# Designing a minibinder against a Treponema ASCH domain protein

The target is an ASCH domain-containing protein from Treponema sp.

Target sequence: MDANEYWIKYKKENNLPDGFKYNGELQFGYDADSINRLNALVLCGVKKAACSTLVSYELDMISVPKKNNYYVLTDSMEQAVCIIKDVNVSIMAFNQMYWELAQKEGEDSSMEEWRESHREYFEDEAIELGTEFNDSSLIVFEEFEVVYK

Starting binder sequence: QRELTPAERAMYRALREFQRTLVKMIKRGEPITVERFLRLVDPLEDEDTKAFVRNLYRTKLKPLLEAGDPLGVLREIYYAMRDRFGVRRRFY

All structures and binding changes described here are computational predictions rather than experimental observations.

## 1. Candidate with E3Q, L74I and R82H

Binder E3, in the N-terminal loop, lies against target E78 and near the like-charged D2. In binder helix 4, L74 contacts target I127 and E128, while R82 forms a salt bridge with target D60 and a hydrogen bond to the L59 backbone. The candidate is expected to be a weaker binder, so the starting design stays.

Q3 only grazes the target, I74 loses target I127, and H82 makes no lasting contact. The losses along helix 4 probably outweigh any relief of charge repulsion.

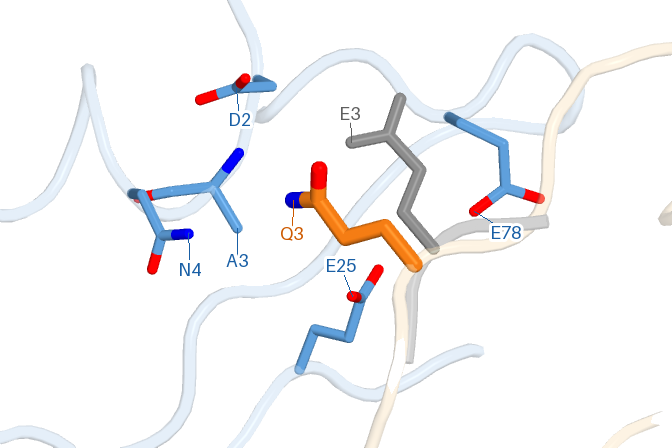
E3Q near target D2, E25 and E78, with the old side chain in gray, the new one in orange and target residues in blue. Dashes in these pictures mark polar contacts in a single prediction; only those that persist from model to model count as bonds in the text.

## 2. Candidate with L74M and Y78H

Both mutations lie in helix 4, where L74 rests on target I127 and E128, and Y78 hydrogen-bonds to target D60 and touches L129. The pair is predicted to be beneficial and is carried forward.

M74 and H78 keep the same partners, while binder L71 gains target G130 and binder Y79 gains target L59. Flexible methionine and compact histidine may seat the helix better, though neither can be credited alone.

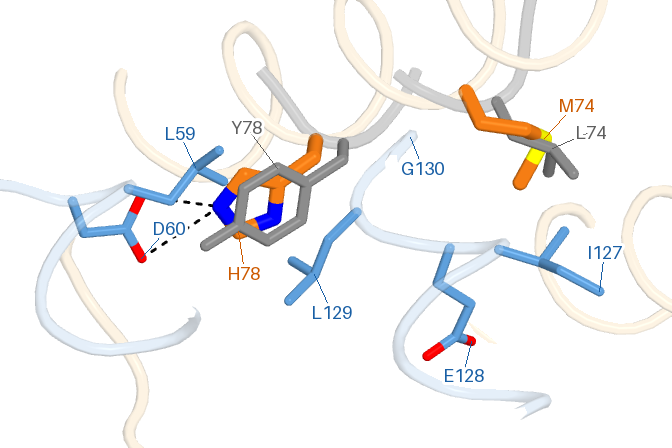
Y78H and L74M beside target D60, I127, E128 and L129.

## 3. Candidate with R90K

In the binder's C-terminal loop, R90 touches target E125 and pairs with E128. The mutation is predicted to be neutral and is not kept.

Lysine preserves the salt bridge, which may be enough here, although binder Y92 loses its hydrogen bonds to target C51 and S117.

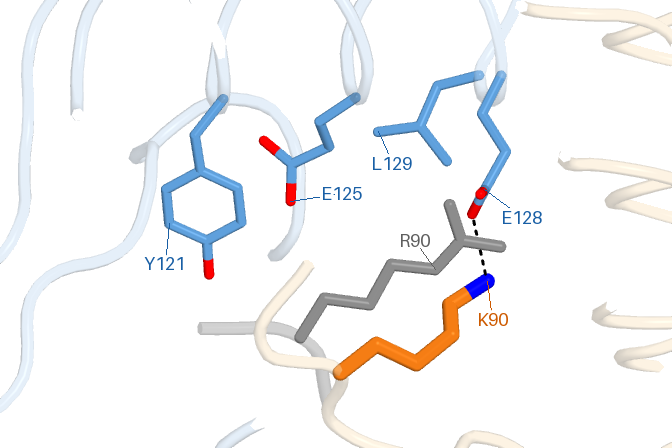
R90K near target E125 and E128.

## 4. Candidate with L4F and R82P

Binder loop residue L4 only brushes target E78, while R82 holds its salt bridge to target D60. Together, the mutations are expected to reduce affinity sharply, and both are discarded.

Neither new residue keeps a stable contact, the binder shifts, and its V87 leaves target D60 and I62. Proline lacks a backbone amide hydrogen and probably distorts helix 4, although L4F may contribute.

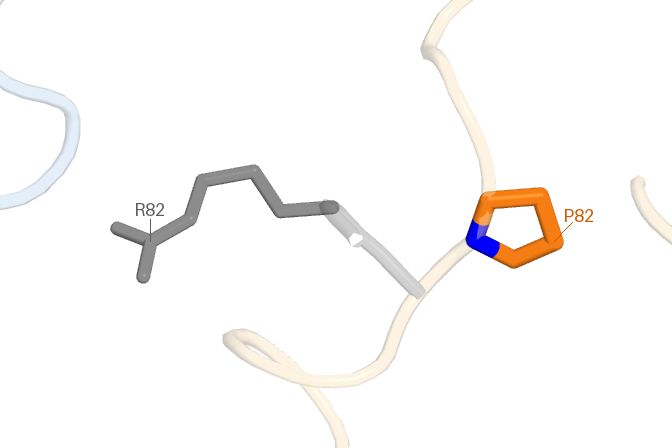
R82P, with the previous binder superimposed on the new pose.

## 5. Candidate with R20L

R20, in binder helix 1, lies against target Y30. By the score, the candidate is on a par with the best design so far, which stays.

L20 gives up Y30 and just reaches target E128, suggesting that the original contact adds little.

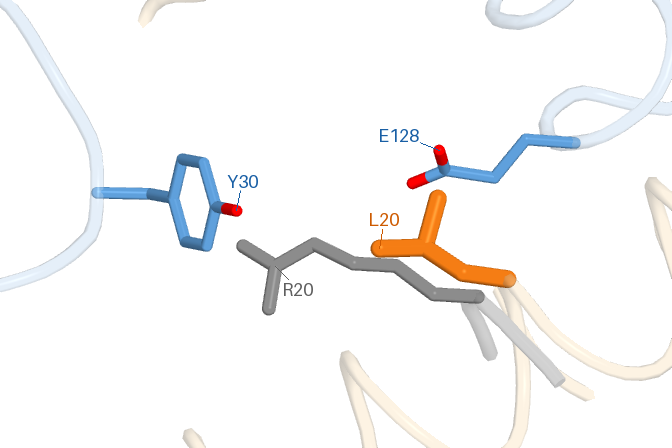
R20L with target Y30 and E128.

## 6. Candidate with R9N and M74K

R9 in binder helix 1 forms a salt bridge with target E78, and M74 covers target I127 and E128. This candidate is much less likely to bind, by the model, and is dropped.

N9 is too short to keep much contact and carries no charge, while K74 retains only target E128. Losing the ion pair, placing a charge near hydrophobic I127, or both could explain the result.

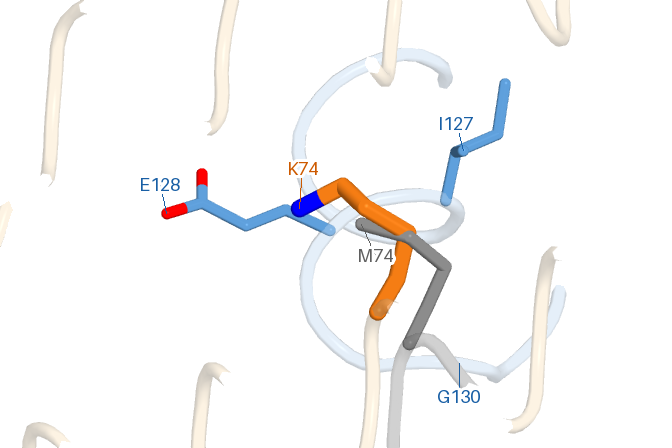
M74K near target I127 and E128.

## 7. Candidate with M74H, R89W and Y92T

M74 again starts on target I127 and E128. In the binder's tail, R89 pairs with target E142 and hydrogen-bonds to Y57 and Y71, while Y92 sits among target E107, S117, H118 and Y121 and bonds to the C51 backbone. The combination is predicted to be strongly deleterious and is rejected.

H74 keeps its neighbors, but W89 loses arginine's polar bonds, and T92 contacts only target K47 and Y121. The weakened tail is a plausible cause, though no single mutation is isolated.

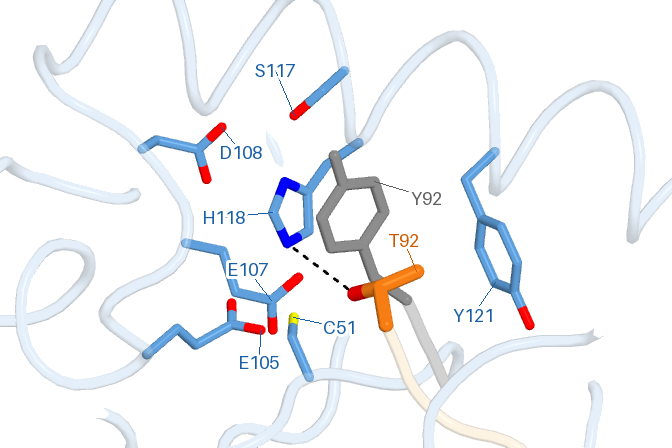
Y92T among target C51, E107, S117, H118 and Y121.

## 8. Candidate with V23F

V23, in binder helix 1, nestles against target D124, I127 and E128. The mutant is expected to be a much weaker binder and is set aside.

F23 loses target E128, binder M74 loses target I127, and binder R20 leaves target Y30. The ring is probably too bulky for this site and disturbs the surrounding packing.

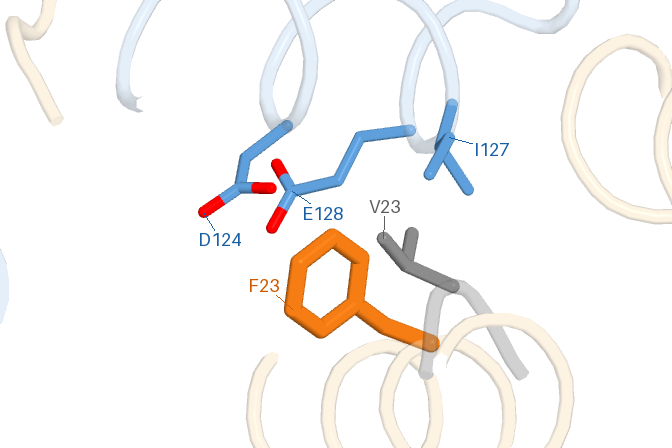
V23F against target D124, I127 and E128.

## 9. Candidate with Q1A and R16Y

The binder's terminal Q1 skims target G24 and E25, and R16 in helix 1 pairs with target E128. Predicted affinity is essentially unchanged, so neither mutation is retained.

A1 remains peripheral, and Y16 trades the salt bridge for contact with target Y30. That contact and a new ion pair between binder R20 and target D124 may compensate.

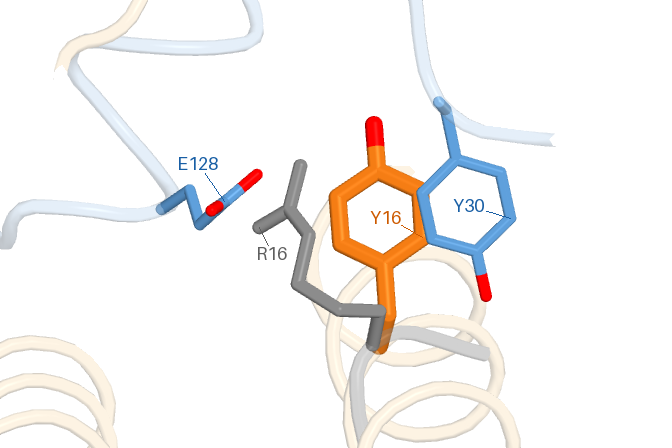
R16Y with target Y30 and E128.

## 10. Candidate with R75D and R88K

R75 in binder helix 4 hydrogen-bonds to the backbone of target G130, whereas loop residue R88 has no consistent partner. The candidate is far inferior by the score and is discarded.

D75 and K88 make only glancing contacts. R75D is the likelier cause, since aspartate cannot donate arginine's hydrogen bond and brings negative charge to an acidic surface.

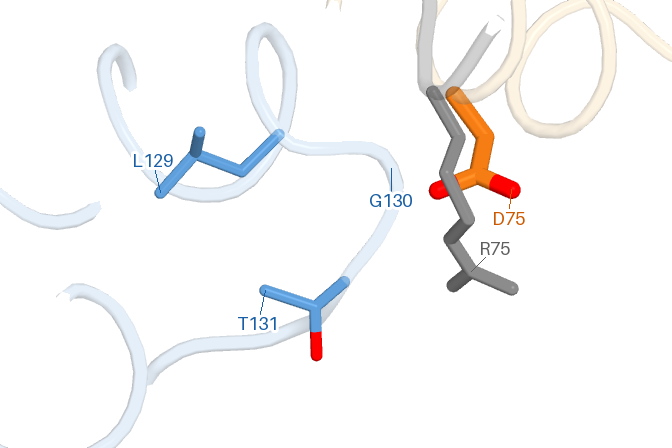
R75D near target L129, G130 and T131.

## 11. Candidate with E3R, K27R and R90K

Binder E3 sits near the like charges of target D2 and E25. K27 in helix 1 pairs with target D124 and touches I127, and R90 pairs with target E128. These mutations are expected to enhance affinity, and the candidate becomes the best design so far.

R3 forms salt bridges with target D2 and E25, R27 bridges target E123 as well as D124, and K90 only touches target E125. Because R90K alone is neutral, better charge matching at binder positions 3 and 27 probably accounts for the gain.

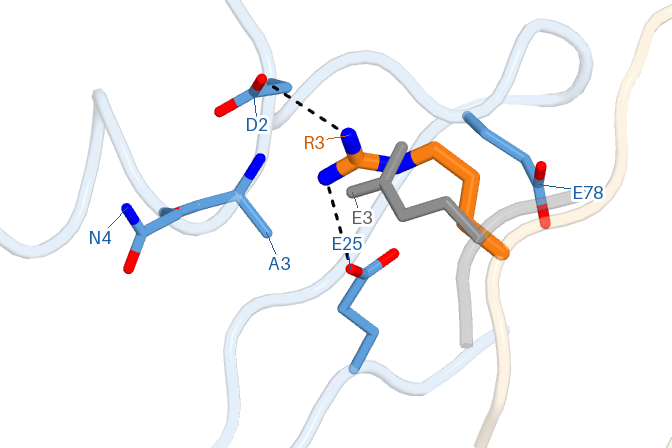
E3R near target D2, E25 and E78.

## 12. Candidate with F91A

In the binder's tail, the F91 side chain lies against target L26, F28 and A50, and its backbone hydrogen-bonds to target Y121. The mutant is more likely to bind, by the model, and is carried forward.

A91 keeps target F28 and Y121 and adds backbone-to-backbone hydrogen bonds with target Q27 and G29. Removing the ring seems to let the main chains approach closely enough to pair.

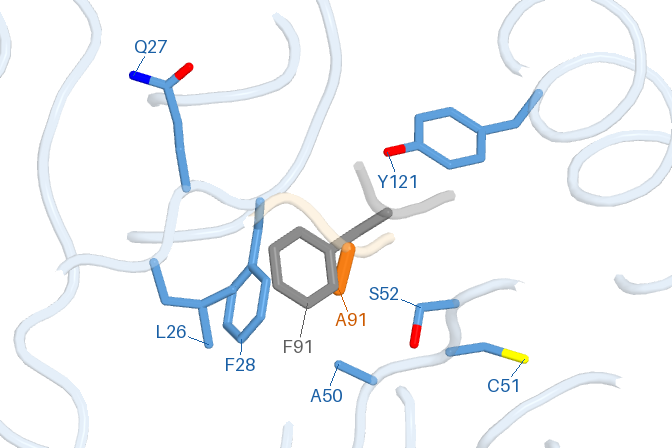
F91A among target L26, Q27, F28, A50 and Y121.

## 13. Candidate with L71S and Y92I

L71 in binder helix 4 touches target I127 and G130. Y92 now contacts target Y30, L38, S117, H118 and Y121, with hydrogen bonds to E107 and, through its backbone, K47 and C51. The pair is predicted to be neutral and is not adopted.

S71 hydrogen-bonds to the target G130 backbone. I92 keeps the backbone bonds and settles against target C51, Y121 and F122, suggesting that a nonaromatic hydrophobic residue can serve here.

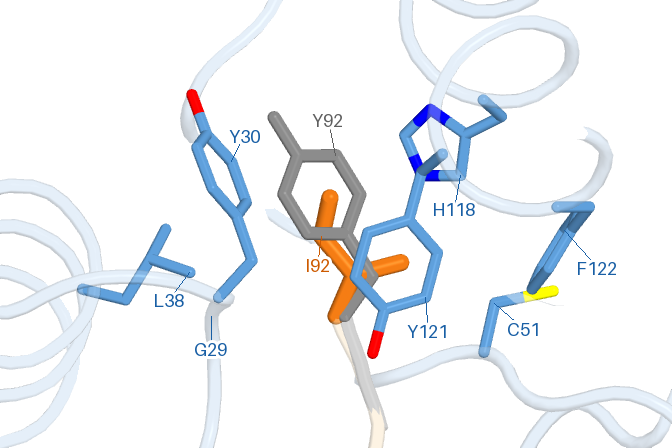
Y92I among target Y30, L38, C51, Y121 and F122.

## 14. Candidate with R20K and R82Q

Binder R20 now hydrogen-bonds to the target Y30 backbone, and R82 engages target L59 and D60. The candidate is expected to bind about as well as the best design so far, which stays.

K20 preserves the hydrogen bond, while Q82 touches target D60 without a salt bridge. That ion pair thus appears dispensable. Unlike histidine and proline here, glutamine at least maintains contact.

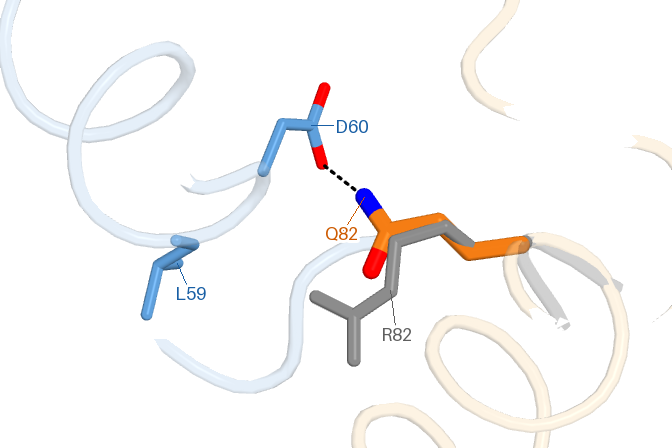
R82Q beside target L59 and D60.

## 15. Candidate with R13V, M74R and K90L

R13 in binder helix 1 touches target M77 and pairs with E78, M74 covers target I127 and E128, and K90 now has only marginal contacts. A large reduction in affinity is predicted, and the candidate is dropped.

V13 keeps only target M77, L90 stays marginal, and R74 loses target I127. The resemblance to M74K suggests that charge suits position 74 poorly, although both candidates also lose a salt bridge to target E78.

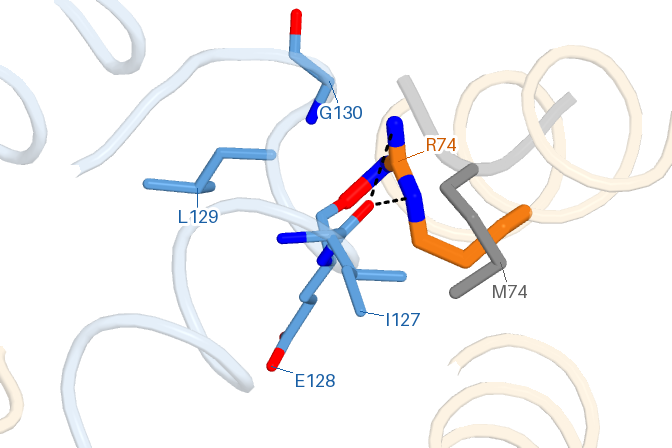
M74R near target I127, E128 and L129.

## 16. Candidate with R13K and L71Q

Binder R13 engages target M77 and E78, and L71 touches target I127 and G130. By the model, this candidate is about equally likely to bind, and it is not kept.

K13 has no persistent contact, and Q71 retains only target G130. Binder R9 picks up a hydrogen bond to the target M77 backbone, which may offset these losses.

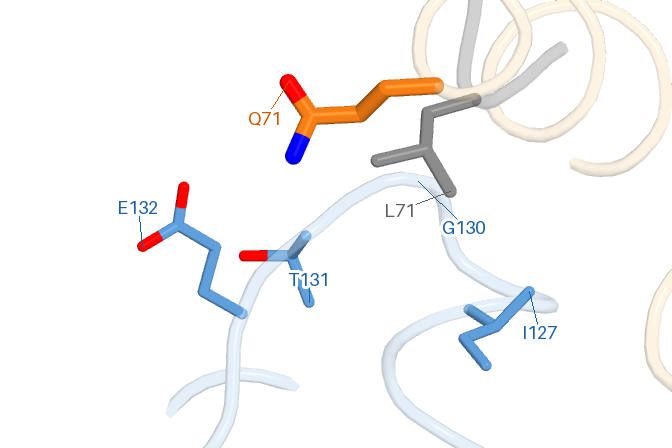
L71Q near target I127 and G130.

## The final design

Candidate 12 is the best overall, carrying E3R, K27R, L74M, Y78H, R90K and F91A. It is expected to be a much stronger binder than the starting design, and its interface is predicted with confidence.

Final binder sequence: QRRLTPAERAMYRALREFQRTLVKMIRRGEPITVERFLRLVDPLEDEDTKAFVRNLYRTKLKPLLEAGDPLGVMREIHYAMRDRFGVRRKAY

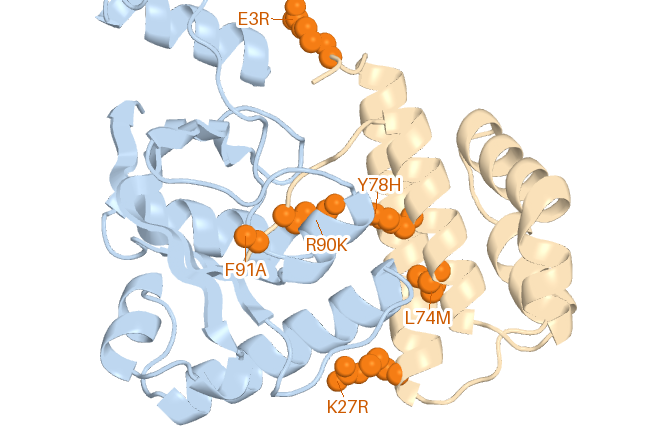
The final complex, with the target in pale blue, the binder in pale orange and mutated side chains as orange spheres.

## What the predictions favor for this target

The predictions favor positive charge facing the target's acidic surface: arginine at binder position 3 near target D2, at 27 near E123 and D124, and at 89 near E142. Around target I127 and E128, they favor a compact valine at binder position 23 and a flexible, nonpolar methionine at 74. Binder H78 and R75 supply hydrogen bonds to target D60 and G130.

The binder's tail does best with a small residue at 91, whose backbone pairs with target Q27 and G29, and a sizable tyrosine or isoleucine at 92. Binder positions 16, 20 and 71 appear more tolerant.

The clearest change to avoid is added bulk at binder position 23. Evidence from combined mutations also argues against charged or polar residues at 74, aspartate at 75, proline in helix 4, and giving up the contacts of R89 and Y92 together.